# Nanobody swaps against a DNA primase

The target is a DNA primase, or possibly one domain of it, from unclassified Acidobacteriota. The site spans strands and loops that mix nonpolar and charged side chains.

Target sequence: MAEKTLTELLEKLIDAGFSLRSLPAYPRHLATEKYNFVALLEWSKDNHWRQFSAAGLLIDGQIALLMARDGQSLFICKTKEIPADDAMMGQYHQFQHELENVLVAHSNPSAAMIG

Starting nanobody: DVQLVESGGGLVQPGGSLRLSCVASGFTVGDVDAGWVRQAPGKGLEWVSYITDSGRTYYADSVEGRFAISRDNAKNTLYLQMNRLKPEDTAVYYCAKEYEEDLASALEDPDIAGQGTQVTVSS

Co-folded model of the target and the binder:
């Protein structure tokens, strides 16, 4: 079940250039990282692996979430705010796009031909 | 005992407004960072807004300008005013204390997050 499909997912993530992490601050989730961005993964009720929560910037073992204040984009965690410049925003969106392609291909192999 | 109780959800038409409330007990809401997390059907968790202990406010890009977080320390209550609601705002909304810990564990812990309130935006 989840263990069998996890091996398949890990192979696809590695093939796509993602690293796999175990983050002490998030002990119940496997993390996947690329470009210093990270997402937590979970096994869904629909019997596939999906992104548990919004991706973020990995800072000191914590996930800084993309947020906005007064029209400015920021990556924010408990101890830091990092302004999101255009390069960071581009990599964030690229990370999310690539991860979604892997997760869709894992759940529906035919859909991977779209991305 | 620490407890967070959300209320104010319901069914509303697109363009409508709702105000969510989160009554805290067992801790002072003004002494912690706190906020709102939502989960749409079949989707992962999305951090909607939070307010720091110093009063700085932050919003997800998708709700900035439409939602406003606030708190009333005399009532020990956190609020989320949601205006110009869209169908994509349909979700269960949770009030939570912000921690470095796993958010999944946090939302299952009644000492960290409430049980959630359903918001449905539909014609």

All structures and binding effects here are inferred by computation, not measured. Numbering is sequential along each chain and follows no antibody scheme. Each mutant is built on and compared with the template, the best design so far. Swapped residues belong to the binder, and their contact partners to the target.

## 1. E100H and E101A

Problem: E100 rests against target K78, while E101 grazes A25 and Y26. What follows from removing both acids?

Solution: The pair is predicted to be advantageous and becomes the template. H100 has no steady partner, but A101 settles against Y26, I63 and L65, and binder Y99 gains target L65. This nonpolar patch may suit alanine better than glutamate, though neither swap is tested alone.

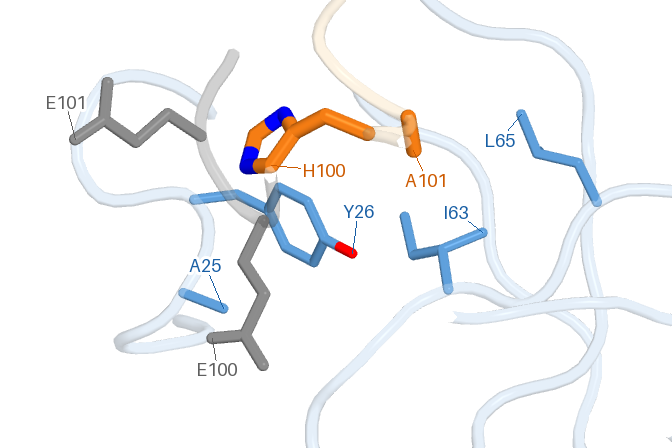
E101A and E100H near target A25, Y26, I63 and L65, with the old binder overlaid on the new pose, old side chains gray, new ones orange and target residues blue. Each close-up shows one of several predicted models, with close polar atoms joined by dashes; some don't hold up in repeat predictions, and the text doesn't count them.

## 2. Y50T and Y58I

Problem: Y50 brushes target M67. Y58 lies against M67, R69, L74, I76 and E81, hydrogen-bonding to E81. How do smaller residues fare?

Solution: They are predicted to be severely damaging. No reliable pose emerges, so blaming the loss of Y58's broad contacts is only an inference.

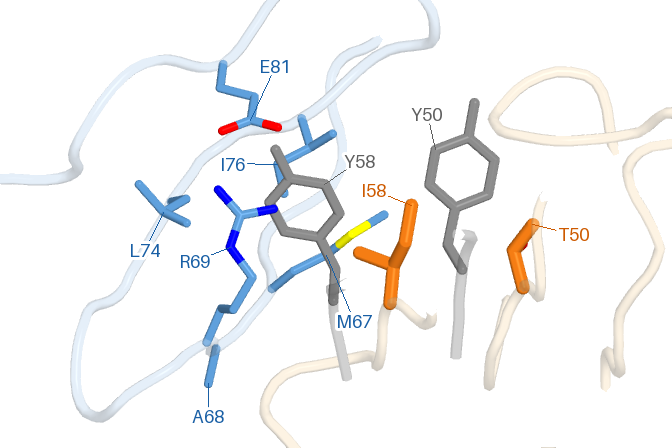
Y58I and Y50T beside target M67, R69, I76 and E81.

## 3. H100M and A106G

Problem: Neither H100 nor A106 touches the target steadily. Does swapping them matter?

Solution: The mutant is expected to enhance affinity and is carried forward. M100 meets L65 and M67, while G106 stays free. Binder Y99 gains a hydrogen bond to target C77's backbone, and the backbone of binder G42 gains one to target R50. The added nonpolar contact and bonds may both contribute.

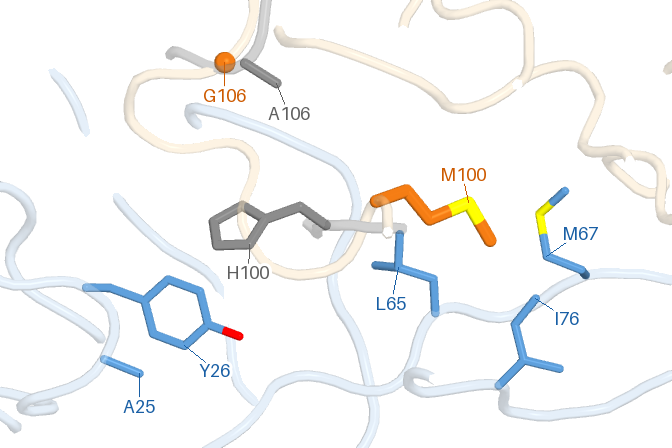
H100M and A106G with target Y26, L65, M67 and I76.

## 4. T57A and Y99M

Problem: T57's backbone bonds to target R69. Y99 leans on C77 and K78 and hydrogen-bonds to their backbones and that of I76. What happens without the two hydroxyls?

Solution: The swaps are predicted to be tolerated, without gain, so the template stays. A57 only grazes A68 and R69, while M99 contacts L65, M67 and I76. Nonpolar packing may offset the lost bonds.

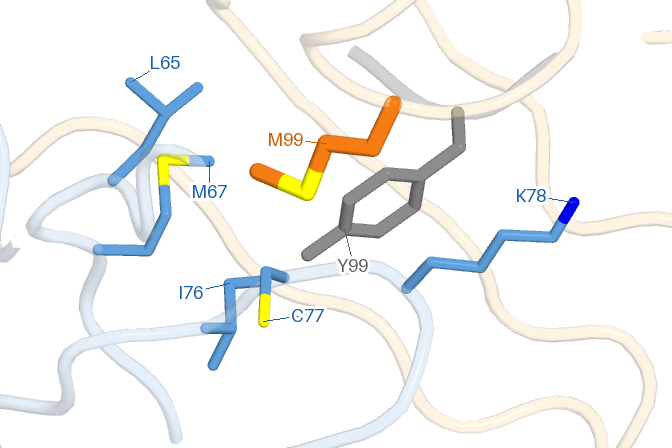
Y99M among target L65, M67, I76, C77 and K78.

## 5. Y58M and Y99W

Problem: Y58 covers the target patch around M67, R69 and E81, and Y99 bonds to the backbone from I76 to K78. What do methionine and tryptophan do?

Solution: Together they are expected to reduce affinity sharply, leaving no dependable pose. Losing the ring at 58 is a plausible cause.

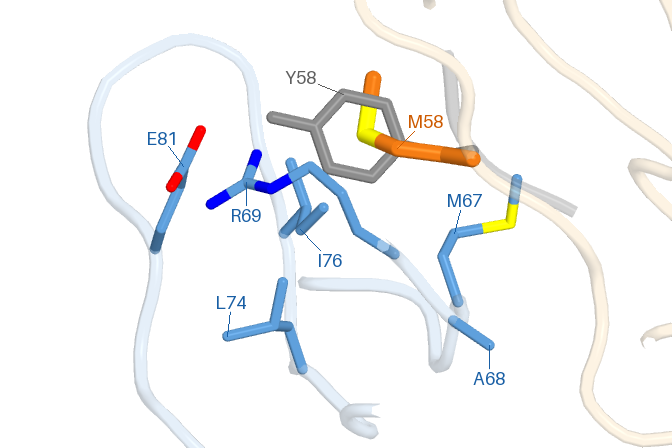
Y58M beside target M67, R69, L74 and E81.

## 6. Y50F and T57V

Problem: Y50 skims target M67 and I76, and T57's backbone bonds to R69. Do their hydroxyls count?

Solution: Predicted affinity hardly moves, and the template is kept. F50 rests on M67, and V57 retains the bond, which needs no side-chain hydroxyl.

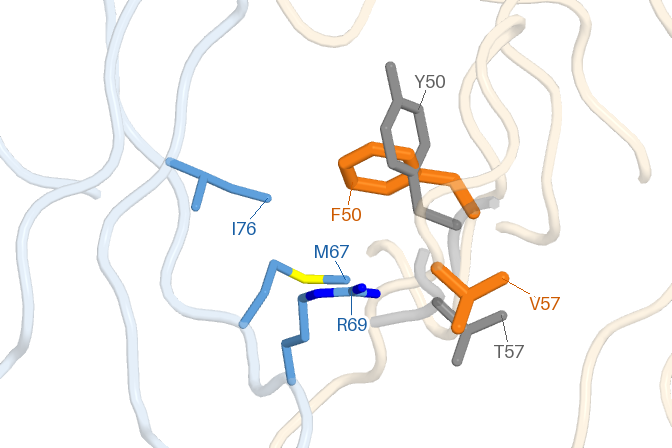
T57V and Y50F near target M67, R69 and I76.

## 7. R56I and S105D

Problem: R56 forms a salt bridge with target E81 but presses against the similarly charged R69. S105 brushes R28. What does shifting the charges do?

Solution: The change is predicted to be neutral and is not adopted. D105 forms a salt bridge with R28, I56 merely grazes R69, and binder T57 loses its backbone bond. Gains and losses may cancel.

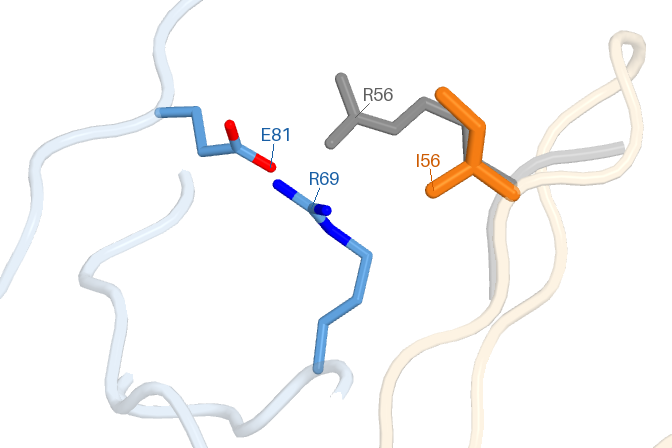
R56I next to target R69 and E81.

## 8. Y99W and D102K

Problem: Y99 bonds to the target backbone from I76 to K78, while D102 has no steady partner. How do a larger ring and a reversed charge fare?

Solution: They are predicted to be tolerated, leaving the template unchanged. W99 lies against L65, I76 and C77, K102 stays free, and binder D33 gains a salt bridge with target K78. This tolerance of W99 points to Y58M as the trouble in mutant 5.

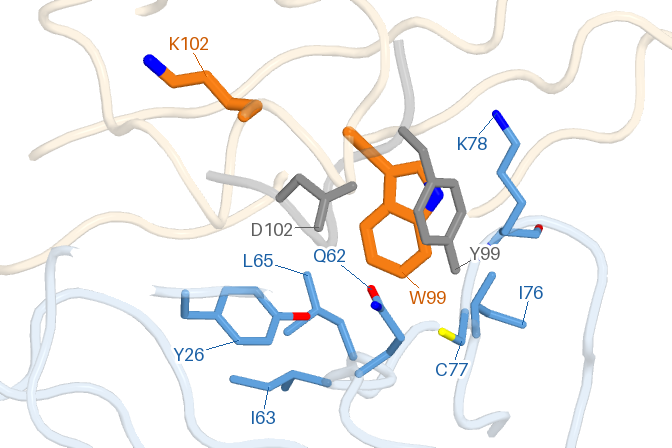
Y99W and D102K with target Y26, L65, I76, C77 and K78.

## 9. Y58H and A104L

Problem: Y58 spans target M67, R69, L74, I76 and E81, and A104 touches F52. What comes of a smaller ring and a larger aliphatic group?

Solution: The mutant is predicted to be strongly damaging. H58 keeps M67 and I76 and bonds to R69, but loses L74 and E81. L104 meets Y26 and L65 instead of F52. Histidine may be too short for the patch, though leucine could share the blame.

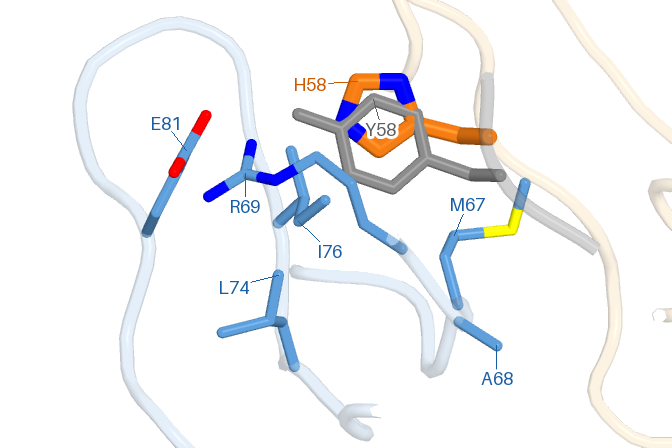
Y58H among target M67, R69, L74, I76 and E81.

## 10. Y58W and Y59W

Problem: Y58 fills its patch and bonds to target E81, while Y59 pairs backbone to backbone with A68. What if both rings grow?

Solution: Expected affinity falls steeply, and no trustworthy pose is found. Tryptophan may crowd this stretch, but there are no contacts to confirm it.

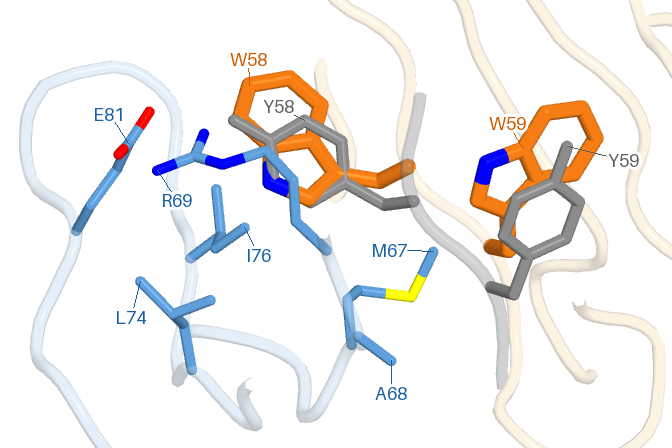
Y58W and Y59W near target M67, A68, R69 and E81.

## 11. R56Y and M100V

Problem: R56 contacts target R69 and E81, and M100 lies on L65 and M67. How do tyrosine and valine compare?

Solution: They are expected to reduce affinity. Y56 only skims R69, V100 has no steady partner, and binder T57 and Y99 each lose a hydrogen bond. Unlike in mutant 7, nothing appears to compensate.

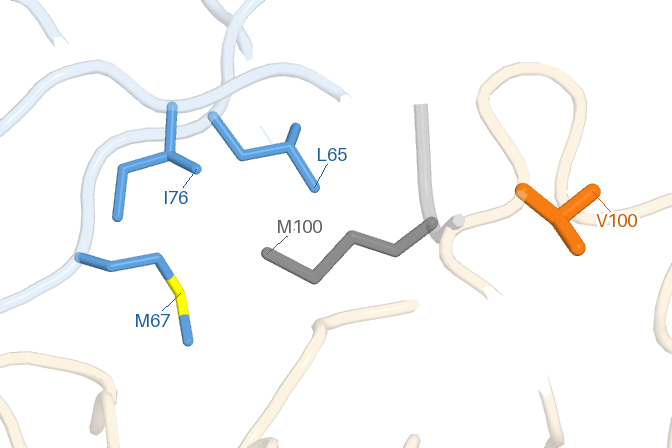
M100V beside target L65, M67 and I76.

## 12. Y58I and M100T

Problem: Y58 reaches from target M67 to E81, and M100 touches L65 and M67. What do two beta-branched residues bring?

Solution: The pair is predicted to be highly damaging, with no credible pose. Y58I is shared with mutant 2, making it the likelier cause.

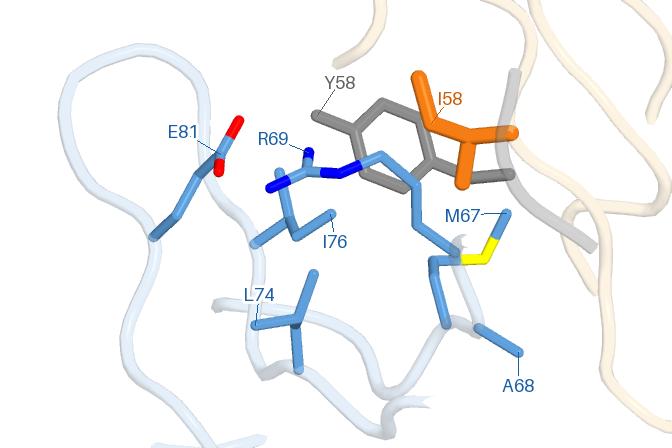
Y58I with target M67, R69, L74 and E81.

## 13. M100E and D102V

Problem: M100 rests on target L65 and M67, while D102 lacks a steady contact. What if glutamate returns to 100 and 102 turns nonpolar?

Solution: This is expected to enhance affinity greatly, giving a new template. E100 only brushes Y26, Q62 and K78, and V102 grazes F52, which explains little. Binder L103, however, now nestles against target Y26 and I63, so the loop may sit more favorably as a whole.

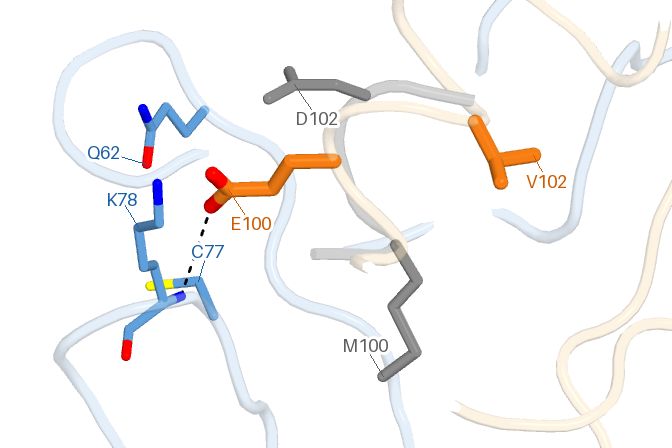
M100E and D102V near target Q62, C77 and K78, with the old binder overlaid on the new pose.

## 14. Y99D and S105F

Problem: Y99 now bonds to the backbones of target I63 and I76 and touches L65 and C77. S105's backbone bonds to R28. What do aspartate and phenylalanine change?

Solution: A large loss of affinity is predicted. F105 meets P27 and R28, but D99 has no steady partner, and binder L103 leaves target Y26 and I63. Since methionine and tryptophan are tolerated at 99 in an earlier template, aspartate probably lacks the needed nonpolar bulk.

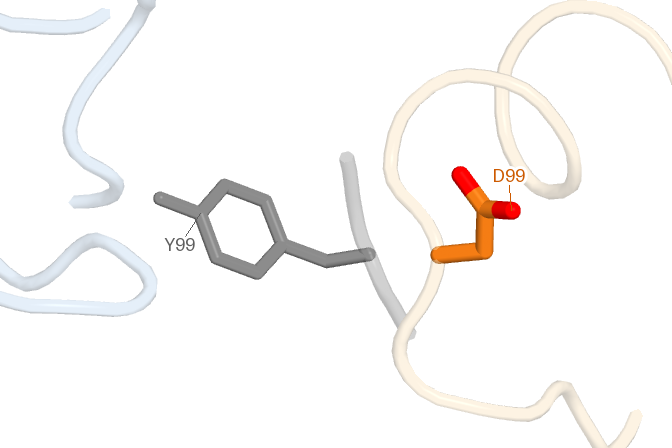
Y99D, with the old binder overlaid on the new pose and no target residue near enough to draw.

## 15. Y58R and Y99M

Problem: Y58 covers the patch that includes target R69 and E81, while Y99 engages I63, L65, I76 and C77. How do flexible chains compare with these rings?

Solution: The swaps are predicted to be damaging. R58 forms a salt bridge with E81, but sits near positive R69 and loses M67 and L74. M99 keeps only L65. The salt bridge apparently cannot repay the lost contacts.

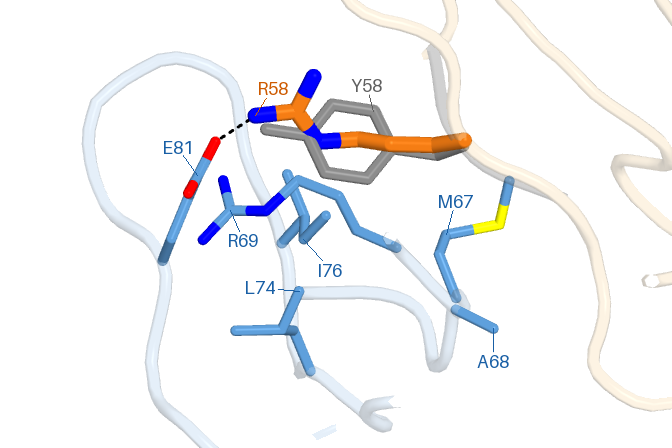
Y58R among target M67, R69, L74, I76 and E81.

## 16. E100F and G106A

Problem: E100 lightly touches target Y26, Q62 and K78, and G106 skims F52. What does added bulk do?

Solution: It is expected to reduce affinity. F100 contacts L65, I76, C77 and K78, and A106 grazes R28. Binder Y99 shifts to target M67, giving up L65, C77 and its bond to I76, so the two rings may compete for one surface.

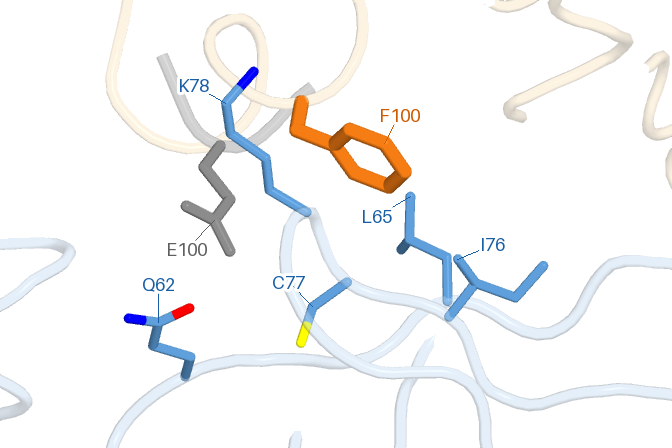
E100F beside target L65, I76, C77 and K78.

## 17. R56K and T57Q

Problem: R56 leans on target R69 and pairs with E81, while T57's backbone bonds to R69. What follows from other polar residues here?

Solution: They are predicted to be tolerated, and the template stands. K56 still touches R69, and Q57 keeps the backbone bond. The lost salt bridge seems dispensable.

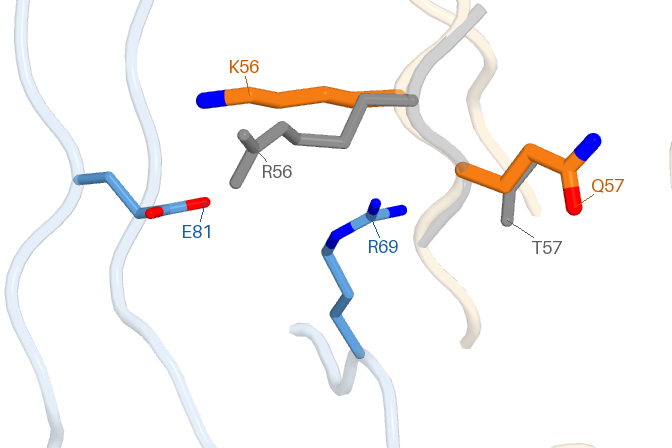
R56K and T57Q next to target R69 and E81.

## What the target wants

Mutant 13 ranks highest, with predicted affinity far above that of the start. It differs from the start by E101A, D102V and A106G, position 100 having returned to glutamate.

Final nanobody: DVQLVESGGGLVQPGGSLRLSCVASGFTVGDVDAGWVRQAPGKGLEWVSYITDSGRTYYADSVEGRFAISRDNAKNTLYLQMNRLKPEDTAVYYCAKEYEAVLASGLEDPDIAGQGTQVTVSS

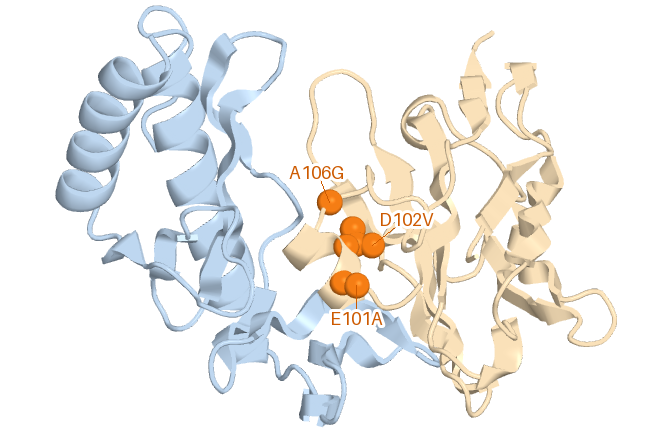
The final complex, with the target pale blue, the binder pale orange and side chains that differ from the start as orange spheres.

The predictions favor tyrosine at binder 58, covering target M67, R69, L74 and I76 and bonding to E81. Every mutant replacing it fares worse, though each carries a second swap. At binder 99 they favor a large, mostly nonpolar side chain, with tyrosine adding bonds to the target backbone. Binder L45 and Y59 supply backbone pairing, to target F52 and A54 and to A68 respectively.

In the binder's long loop, the favored combination has small, uncharged residues at 101 and 102 and glycine at 106, with L103 against target Y26 and I63. Binder 100 needs no extensive contact, and 50, 56 and 57 accept some variation. The predictions argue against replacing binder Y58, putting a short acid at 99, or crowding Y99 with a ring at 100.